# Editing an antibody Fv against chloroplast translation initiation factor IF-1

The target is chloroplastic translation initiation factor IF-1 from Mesangiospermae: MKEQKWVHEGLITESLPNGMFRVRLDNEDLILGYISGRIRRSFIRILPGDRVKIEVSRYDSTRGRIIYRLRNKDSND

The starting Fv, numbered sequentially along each chain, is: VH: QVQLQESGPGLVKPSETLSLTCTVSGSSISSYSWHWVRQPPGKGLEGLGVILPRGKTYYNSALMSRVTISKDNSKSQVSLKMSSLTAADTAVYYCARAEPIMVPDVWGQGTTVTVSS VL: DIQMTQSPSSLSASLGDRVTISCSASQGLLGLLNWYQQKPDGTVKLLIYYANTLHSGVPSRFSGSGSGTDYTLTISSLQPEDIATYYCQQALRVPLTFGGGTKLEIK

A model of the two together, with the target as the first chain:
């Protein structure tokens, strides 16, 4: 009934226009990521080199929602 | 300033393996992604694959069983190997630097490869 | 792989003309579309990346627009040095795929 989604870990390789990012998942797939409302409201900056958790729908595996930043050298979150 | 120069054999026989080298000056190899792109006579550009700064490669799915891209940071070289050549592989072969990965911004002059018996 | 279609395949125009070249993709690109110029000697140069960002050193008479599956390259006033073949390239994912090219001639 509800859409199934999987959470993957990956590396941000590029910042793209309009708040999108290129993400290399740990399974080596390259996908596009957009930041979640939680990330946006928290003013967390996502930068190339950051590791993230990204929520990916099985119905559109080329895109995902970045829900969590795992590491940032300048972050105290 | 950044210059890319492709080199390799101009004529190769069918079934043999093509080896091309892209020599890079004015830029580090290790900080950029490197593409190989070819152009058959009278036709358009076809991407063959890319090697990322840390060595990960992605290949054109139609060719991935025959194509290998590698690099040697100490020699400032990026290499292409393609096995099982046929006449359809006759083309001008280009290397290109990309930053970011999907934006080839500096191209070599190209090298012509003819596959003929 | 993402299929790219360019139109027209060739085009003849007068100096000073406004020239428009179209590119369409088999799926939405999210604005991730690049344009290249290939001179008759085979030299390839990036003109525009990500739909509408002019690459460094490219004359301002070149511009790009579009979204989704449909993109255009515009030359506002054709110059003699613009004789070339123009290619679009999707930048959404590997492998790179290019349009078939548009050969531009003067006259």
């Amino acid at each position: 009934m509800k859409e199934q989604k999987w959470v993957h870990e990956g590396l941000i390789t590029e910042s793209l226009p309009n708040g999108m990012f290129r993400v290399r998942l740990d399974n080596e797939d390259l996908i596009l990521g957009y930041i979640s409302g939680r990330i946006r409201r928290s003013f967390i900056r996502i930068l190339p080199g950051d590791r993230v958790k990204i929520e990916v729908s099985r119905y559109d595996s080329t895109r995902g929602r970045i829900i969590y930043r795992l590491r940032n050298k300048d972050s105290n979150d | 300033q950044v210059q890319l120069q492709e080199s390799g054999p101009g004529l190769v026989k069918p079934s043999e393996t093509l080896s091309l080298t892209c020599t890079v000056s004015g830029s580090s190899i290790s900080s950029y992604s490197w593409h190989w792109v070819r152009q058959p006579p009278g036709k358009g550009l076809e991407g063959l694959g890319v090697i990322l700064p840390r060595g990960k490669t992605y290949y054109n799915s139609a060719l991935m069983s025959r194509v290998t891209i590698s690099k040697d940071n100490s020699k400032s070289q990026v290499s292409l190997k393609m096995s099982s050549l046929t006449a359809a592989d006759t083309a001008v072969y280009y290397c290109a630097r990309a930053e970011p990965i999907m934006v080839p911004d500096v191209w070599g002059q190209g090298t012509t490869v003819t596959v003929s018996s | 792989d993402i299929q790219m279609t360019q139109s027209p395949s060739s085009l003849s125009a007068s100096l000073g003309d406004r020239v428009t070249i179209s590119c369409s993709a088999s799926q939405g690109l999210l604005g991730l579309l690049n344009w290249y110029q290939q001179k008759p000697d085979g030299t390839v140069k990036l003109l525009i990346y990500y739909a509408n960002t002019l690459h460094s050193g490219v004359p301002s008479r070149f511009s790009g627009s579009g979204s989704g599956t449909d993109y255009t390259l515009t030359i506002s006033s054709l110059q003699p040095e613009d004789i070339a073949t123009y290619y679009c390239q999707q930048a959404l994912r590997v492998p790179l795929t290019f349009g078939g090219g548009t050969k531009l001639e003067i006259k």

All structures and binding effects described here are predicted by computation, and none has been measured.

## Heavy-chain K56Y and Y58N with light-chain L32I and L92Y

Heavy-chain Lys56 forms a salt bridge with target Glu28, while heavy-chain Tyr58 hydrogen-bonds to that residue's backbone and rests on target Leu30. Light-chain Leu32 touches target Leu16 and Leu32. Light-chain Leu92 also meets target Leu32, and its backbone bonds to target Arg22.

With all four replaced, predicted affinity decreases. Light-chain Tyr92 adds a hydrogen bond to target Arg63, but the salt bridge disappears, heavy-chain Asn58 makes no lasting contact, and light-chain Ile32 retains only target Leu16. The losses probably outweigh the gain, though no single edit can be blamed.

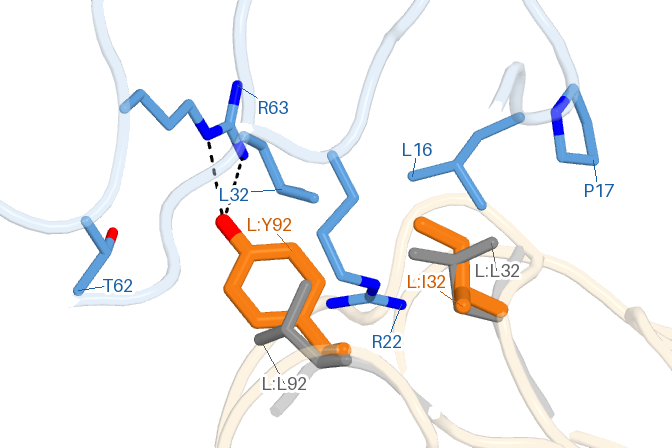
Light-chain L92Y and L32I near target Leu16, Arg22, Leu32 and Arg63, with old side chains gray, new ones orange and target residues blue. In every panel, a dashed line is a polar contact in that particular model; the text follows the consensus of the predictions, so the two can differ.

## Heavy-chain L52Y

Heavy-chain Leu52, in CDR-H2, has no stable contact with the target. A tyrosine here leaves the ranking about level and is not retained. The ring reaches target Arg24 and Leu30, so added contact alone does not guarantee a better design.

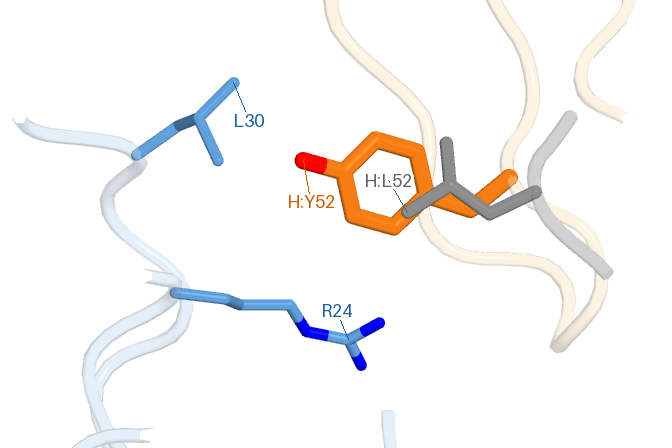
Heavy-chain L52Y beside target Arg24 and Leu30.

## Heavy-chain K56H

Histidine replaces the heavy-chain lysine that pairs with target Glu28. The modelled interface improves, and this variant becomes the parent sequence. His56 still lies against the glutamate, with a hydrogen bond in place of the salt bridge. A compact polar ring may suit these surroundings better than a flexible lysine, although the contacts do not establish why.

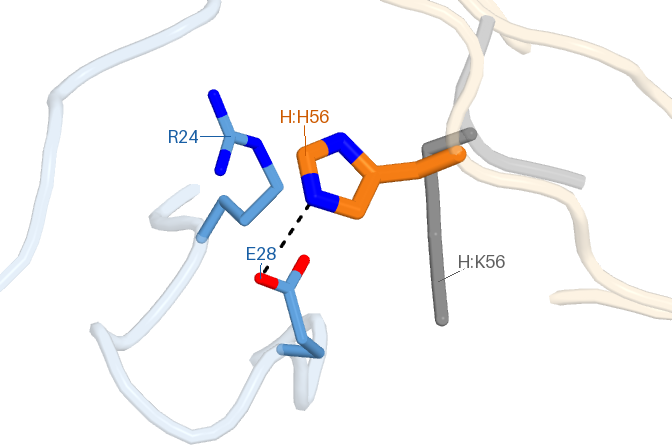
Heavy-chain K56H beside target Arg24 and Glu28.

## Light-chain Y50V

Light-chain Tyr50, in CDR-L2, covers target Leu16 and Pro17 and hydrogen-bonds to target Glu14. Shrinking it to valine is expected to hurt. Val50 reaches only the proline, and light-chain Leu32 also loses target Leu16, while several heavy-chain contacts rearrange. Poorer coverage of this hydrophobic patch is a likely cause.

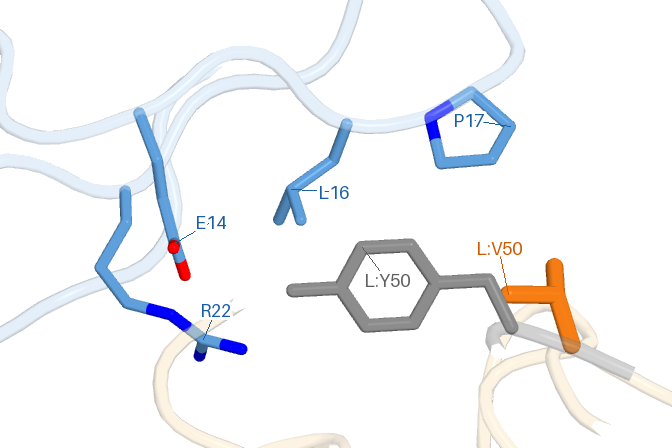
Light-chain Y50V with target Glu14, Leu16 and Pro17.

## Light-chain L92F

In CDR-L3, light-chain Leu92 meets target Leu32 with its side chain and target Arg22 with its backbone. Predicted affinity is essentially unchanged with phenylalanine, so the parent sequence stands. Both interactions persist, and light-chain Leu32 gains contact with target Leu32. The position seems to accommodate a larger hydrophobic group without rewarding it.

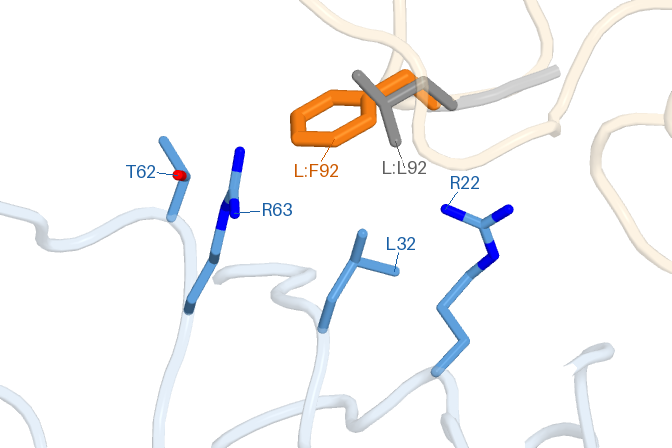
Light-chain L92F with target Arg22, Leu32, Thr62 and Arg63.

## Heavy-chain E99D with light-chain L32G, A91K and L92I

Heavy-chain Glu99 has no steady partner on the target, whereas light-chain Leu32 touches target Leu16. The backbones of light-chain Ala91 and Leu92 hold target Arg22, and Leu92 also contacts target Leu32.

The variant ranks far worse, and no reliable binding arrangement emerges. Glycine removes a hydrophobic side chain and lysine brings bulk and positive charge near target Arg22; either could contribute.

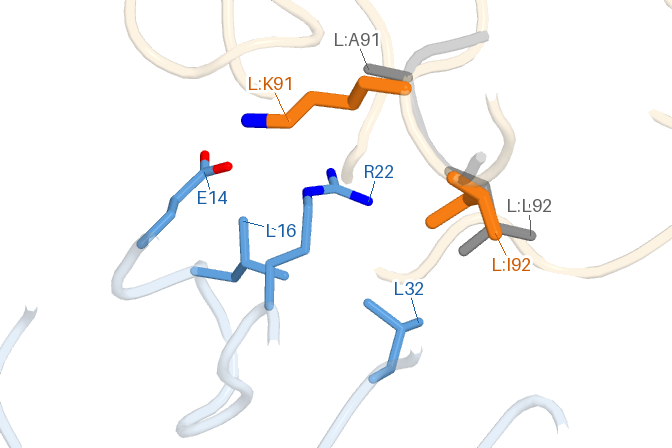
Light-chain L92I and A91K, laid onto the parent's pose, near target Glu14, Leu16, Arg22 and Leu32.

## Heavy-chain P100E with light-chain L30Y and L92V

Heavy-chain Pro100 lies against target Glu14. Light-chain Leu30 only grazes target Asn18, Met20, Leu32 and Arg63, while light-chain Leu92 engages target Arg22 and Leu32. Predicted affinity increases, and all three edits enter the parent sequence.

Light-chain Tyr30 settles against target Met20, Leu32 and Arg63 and hydrogen-bonds to target Thr62, and light-chain Val92 preserves the leucine's interactions. Target Glu14 loses its bond to light-chain Tyr50 but gains one to the backbone of heavy-chain Ile101. Heavy-chain Glu100 places a like charge near that same glutamate, which is normally unfavorable. The fuller packing of Tyr30 may explain the gain, but its contribution is not isolated.

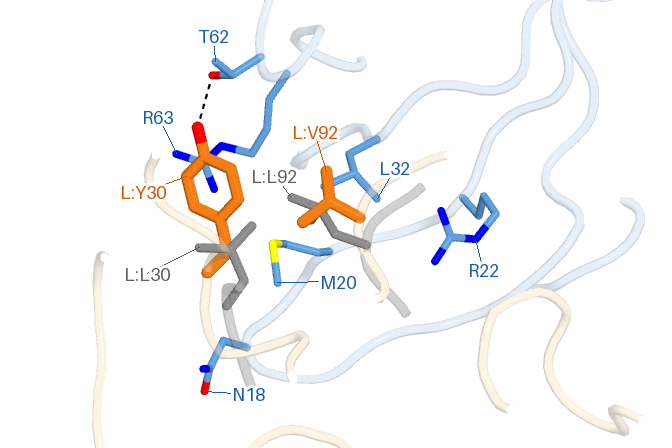
Light-chain L30Y and L92V among target Met20, Arg22, Leu32, Thr62 and Arg63.

## Heavy-chain H56K with light-chain Y30L and A91I

Heavy-chain His56 now hydrogen-bonds to target Arg24 and Glu28, and light-chain Tyr30 covers the patch around target Met20. Both revert to their starting residues, while isoleucine replaces light-chain Ala91, a backbone partner of target Arg22.

The modelled interface deteriorates sharply, leaving the Fv without a dependable placement. Because the starting design accommodates both restored residues, suspicion falls mainly on the branched side chain at light-chain position 91.

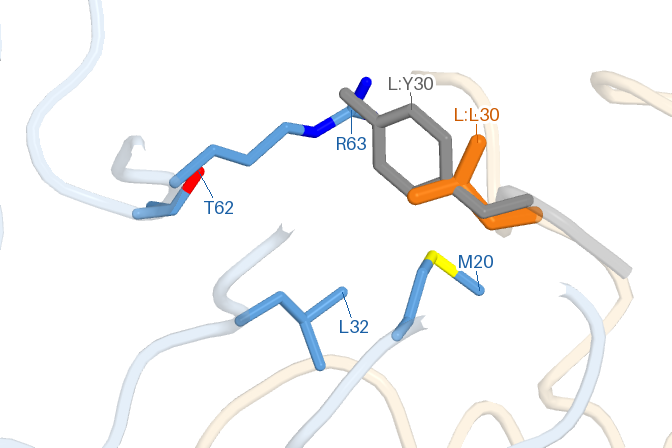
Light-chain Y30L with target Met20, Leu32, Thr62 and Arg63.

## Heavy-chain Y58D with light-chain Y30V and L32F

Heavy-chain Tyr58 spans target Glu28 and Leu30, while light-chain Tyr30 and Leu32 both contact target Met20 and Leu32. Replacing them brings a large decrease in predicted affinity, and the complex cannot be modelled with confidence. Removing two contacting rings and putting aspartate near target Glu28 are plausible costs, though the phenylalanine may also matter.

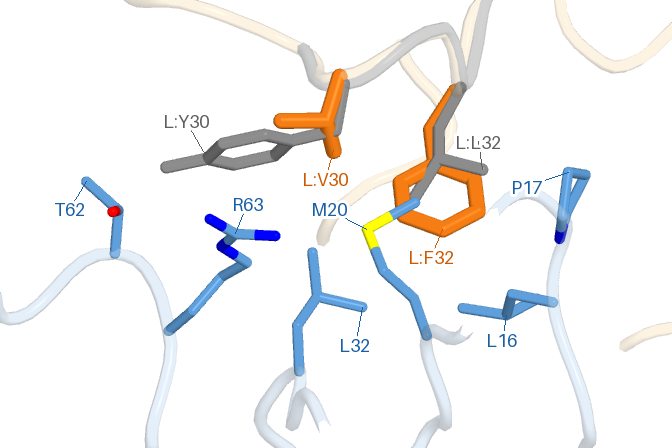
Light-chain Y30V and L32F, laid onto the parent's pose, near target Leu16, Met20, Leu32 and Arg63.

## Heavy-chain R54S, I101R and M102D with light-chain R93Q

Heavy-chain Arg54 bonds to the backbone of target Asp77. In CDR-H3, Ile101 contacts target Glu14 and Leu30, and Met102 leans on target Arg22, which light-chain Arg93 merely brushes.

Together these edits are expected to hurt severely. The resulting geometry is too uncertain to interpret, but charging two hydrophobic CDR-H3 residues probably makes them harder to bury.

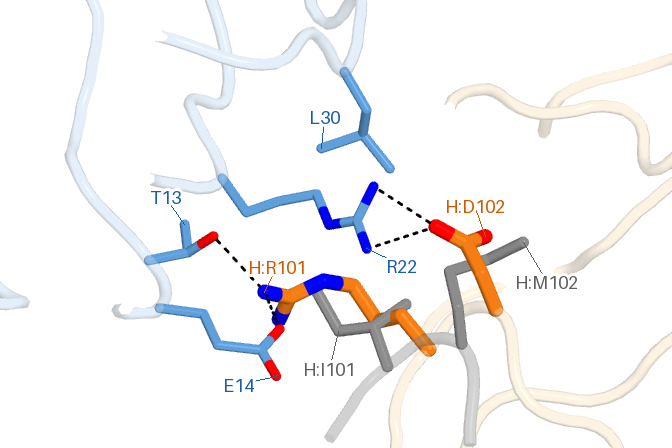
Heavy-chain I101R and M102D near target Glu14, Arg22 and Leu30.

## Heavy-chain R54K and H56Y with light-chain Y30H and Y50F

Heavy-chain Arg54 reaches target Asp77, and heavy-chain His56 bonds to target Arg24 and Glu28. Light-chain Tyr30 engages target Met20, Leu32, Thr62 and Arg63, and light-chain Tyr50 covers target Leu16 and Pro17.

This variant ranks much worse, and the Fv shifts on the target. Heavy-chain Lys54 disengages, and heavy-chain Tyr56 touches the histidine's partners without hydrogen bonding. Light-chain His30 keeps target Met20 and bonds to Arg63 but loses the other partners, while light-chain Phe50 loses target Leu16. Chemically modest substitutions apparently add up across the interface.

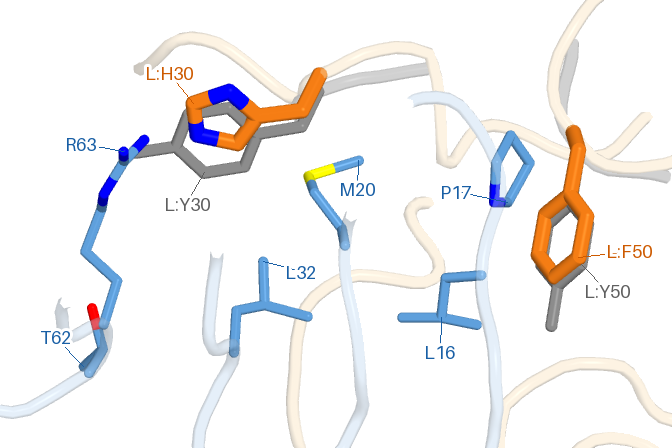
Light-chain Y30H and Y50F with target Leu16, Pro17, Met20 and Arg63.

## Heavy-chain H56K

Heavy-chain His56, bonded to target Arg24 and Glu28, returns to lysine on its own. The ranking barely moves, and the parent sequence keeps histidine. Lys56 simply rests against target Glu28, suggesting that the earlier advantage of histidine depends on the surrounding sequence.

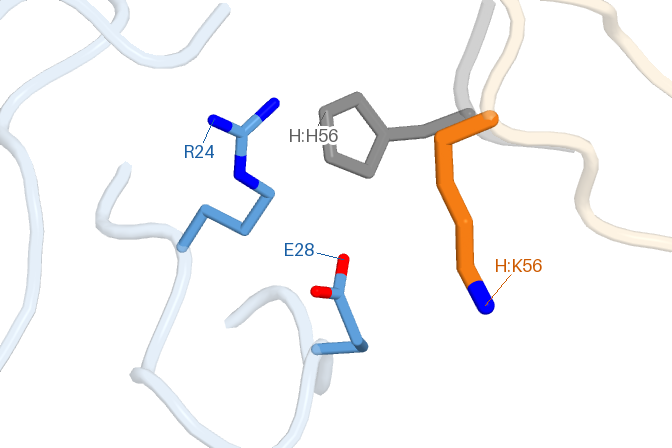
Heavy-chain H56K beside target Arg24 and Glu28.

## Heavy-chain S33N, L52I and H56K with light-chain V94P

Of the four residues replaced, only heavy-chain His56 has steady contacts, with target Arg24 and Glu28. The combination ranks better and becomes the parent sequence.

Heavy-chain Ile52 now meets target Arg24, and light-chain Pro94 meets target Leu30. Target Glu28 touches heavy-chain Lys56 and gains a salt bridge from heavy-chain Arg54. Heavy-chain Asn33 makes no stable contact. In CDR-H3, Glu100 takes over from Ile101 in packing against target Glu14, and Met102 leaves target Arg22. The new packing and charge pairing may underlie the gain, perhaps with proline stiffening CDR-L3, but the credit belongs to the group.

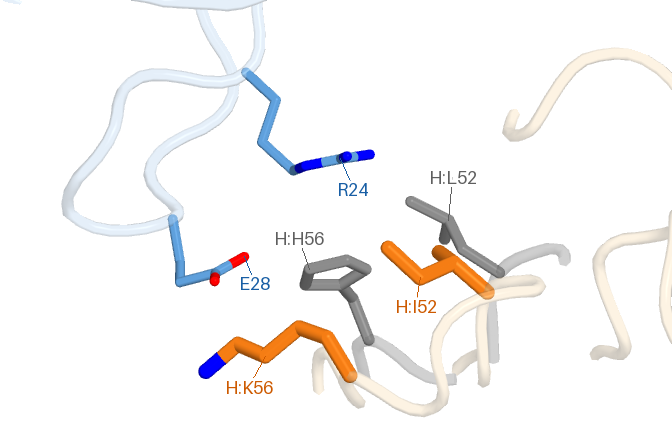
Heavy-chain H56K and L52I beside target Arg24 and Glu28.

## Heavy-chain Y58P with light-chain Y30R and P94L

Heavy-chain Tyr58 and light-chain Pro94 share target Leu30, and the tyrosine also bonds to the backbone of target Glu28. Light-chain Tyr30 lies on target Met20, Leu32 and Arg63.

Predicted affinity decreases steeply, with no trustworthy model of the complex. Proline cannot reproduce the tyrosine's side-chain hydrogen bonding, and arginine may be repelled by target Arg63, but these effects cannot be separated.

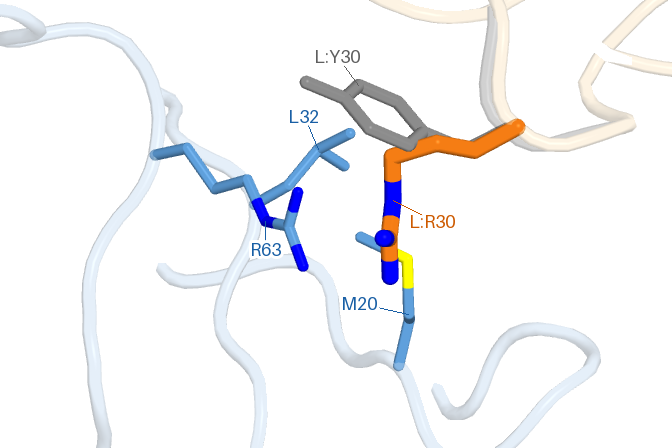
Light-chain Y30R, laid onto the parent's pose, with target Met20, Leu32 and Arg63.

## Light-chain A91L

Light-chain Ala91 contacts target Arg22 through its backbone. With leucine here, the modelled interface deteriorates greatly. The hydrogen bond survives, and the loss of contact between heavy-chain Ile52 and target Arg24 hardly explains so large an effect. Since lysine and isoleucine at this position also occur in much poorer variants, there may be room only for a small side chain.

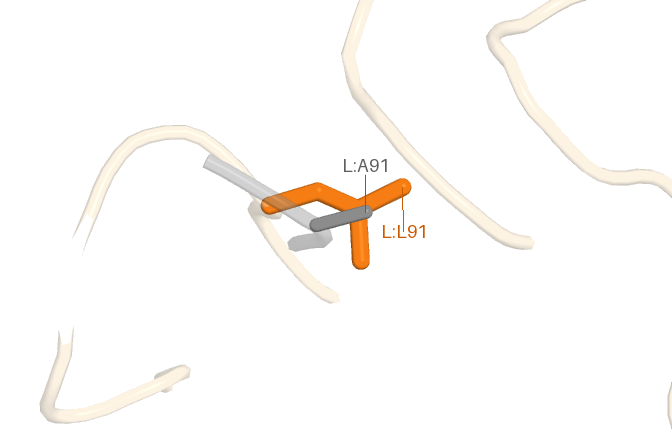
Light-chain A91L, with no target residue near enough to be drawn.

## Heavy-chain I101V

Heavy-chain Ile101 bonds to target Glu14 through its backbone and lies against target Arg22. Trimming it to valine is predicted to be roughly neutral, and isoleucine stays. Both interactions remain, so the extra carbon appears dispensable.

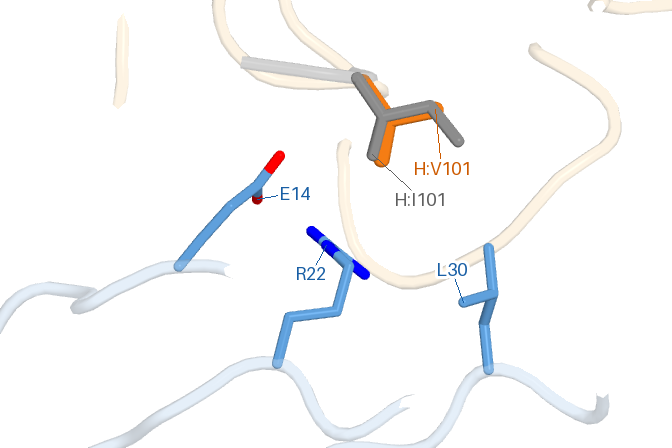
Heavy-chain I101V with target Glu14, Arg22 and Leu30.

## Heavy-chain E99P

Heavy-chain Glu99 makes only glancing contact with target Glu14. The proline variant ranks far worse and is not carried forward. Pro99 has no stable target contact, and the Fv changes position. Proline restricts the backbone and removes its amide hydrogen, so the likely cause is an altered CDR-H3 shape.

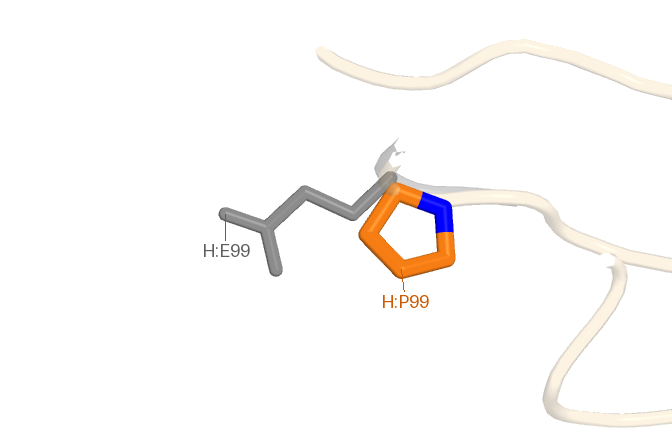
Heavy-chain E99P, with the parent laid onto the new pose and no target residue near enough to be drawn.

## The resulting design and what the predictions favor

The best design overall is: VH: QVQLQESGPGLVKPSETLSLTCTVSGSSISSYNWHWVRQPPGKGLEGLGVIIPRGKTYYNSALMSRVTISKDNSKSQVSLKMSSLTAADTAVYYCARAEEIMVPDVWGQGTTVTVSS VL: DIQMTQSPSSLSASLGDRVTISCSASQGLYGLLNWYQQKPDGTVKLLIYYANTLHSGVPSRFSGSGSGTDYTLTISSLQPEDIATYYCQQAVRPPLTFGGGTKLEIK

It carries heavy-chain S33N, L52I and P100E and light-chain L30Y, L92V and V94P, with heavy-chain position 56 back at lysine. It ranks far better than the start, and its interface is predicted with confidence.

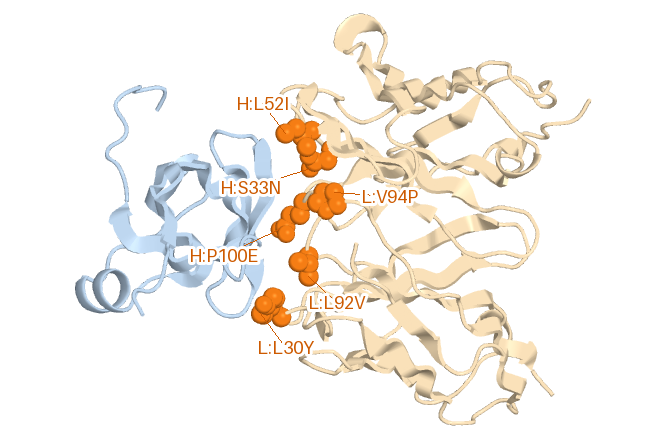
The whole final complex, with the target pale blue, the binder pale orange and side chains that differ from the start as orange spheres.

In the light chain, the predictions favor broad coverage of the target's hydrophobic strand residues. Tyr30 covers target Met20, Leu32 and Arg63, Tyr50 covers target Leu16 and Pro17, and light-chain Leu32 links the two patches. The backbones of light-chain positions 91 and 92 hold target Arg22. The first is best left as alanine, while the second accepts valine, leucine or phenylalanine.

In the heavy chain, they favor Tyr58 against the target Glu28 backbone and target Leu30, where light-chain Pro94 joins it. Arg54 and either lysine or histidine at position 56 complement target Glu28, and Ile52 meets target Arg24. Isoleucine or valine suits position 101, between target Glu14 and Arg22.

Single edits argue against shrinking light-chain Tyr50, enlarging light-chain Ala91 or placing proline at heavy-chain position 99. Less directly, because the evidence comes from combined edits, the predictions also disfavor replacing heavy-chain Tyr58 or light-chain Tyr30, or putting charges at heavy-chain positions 101 and 102.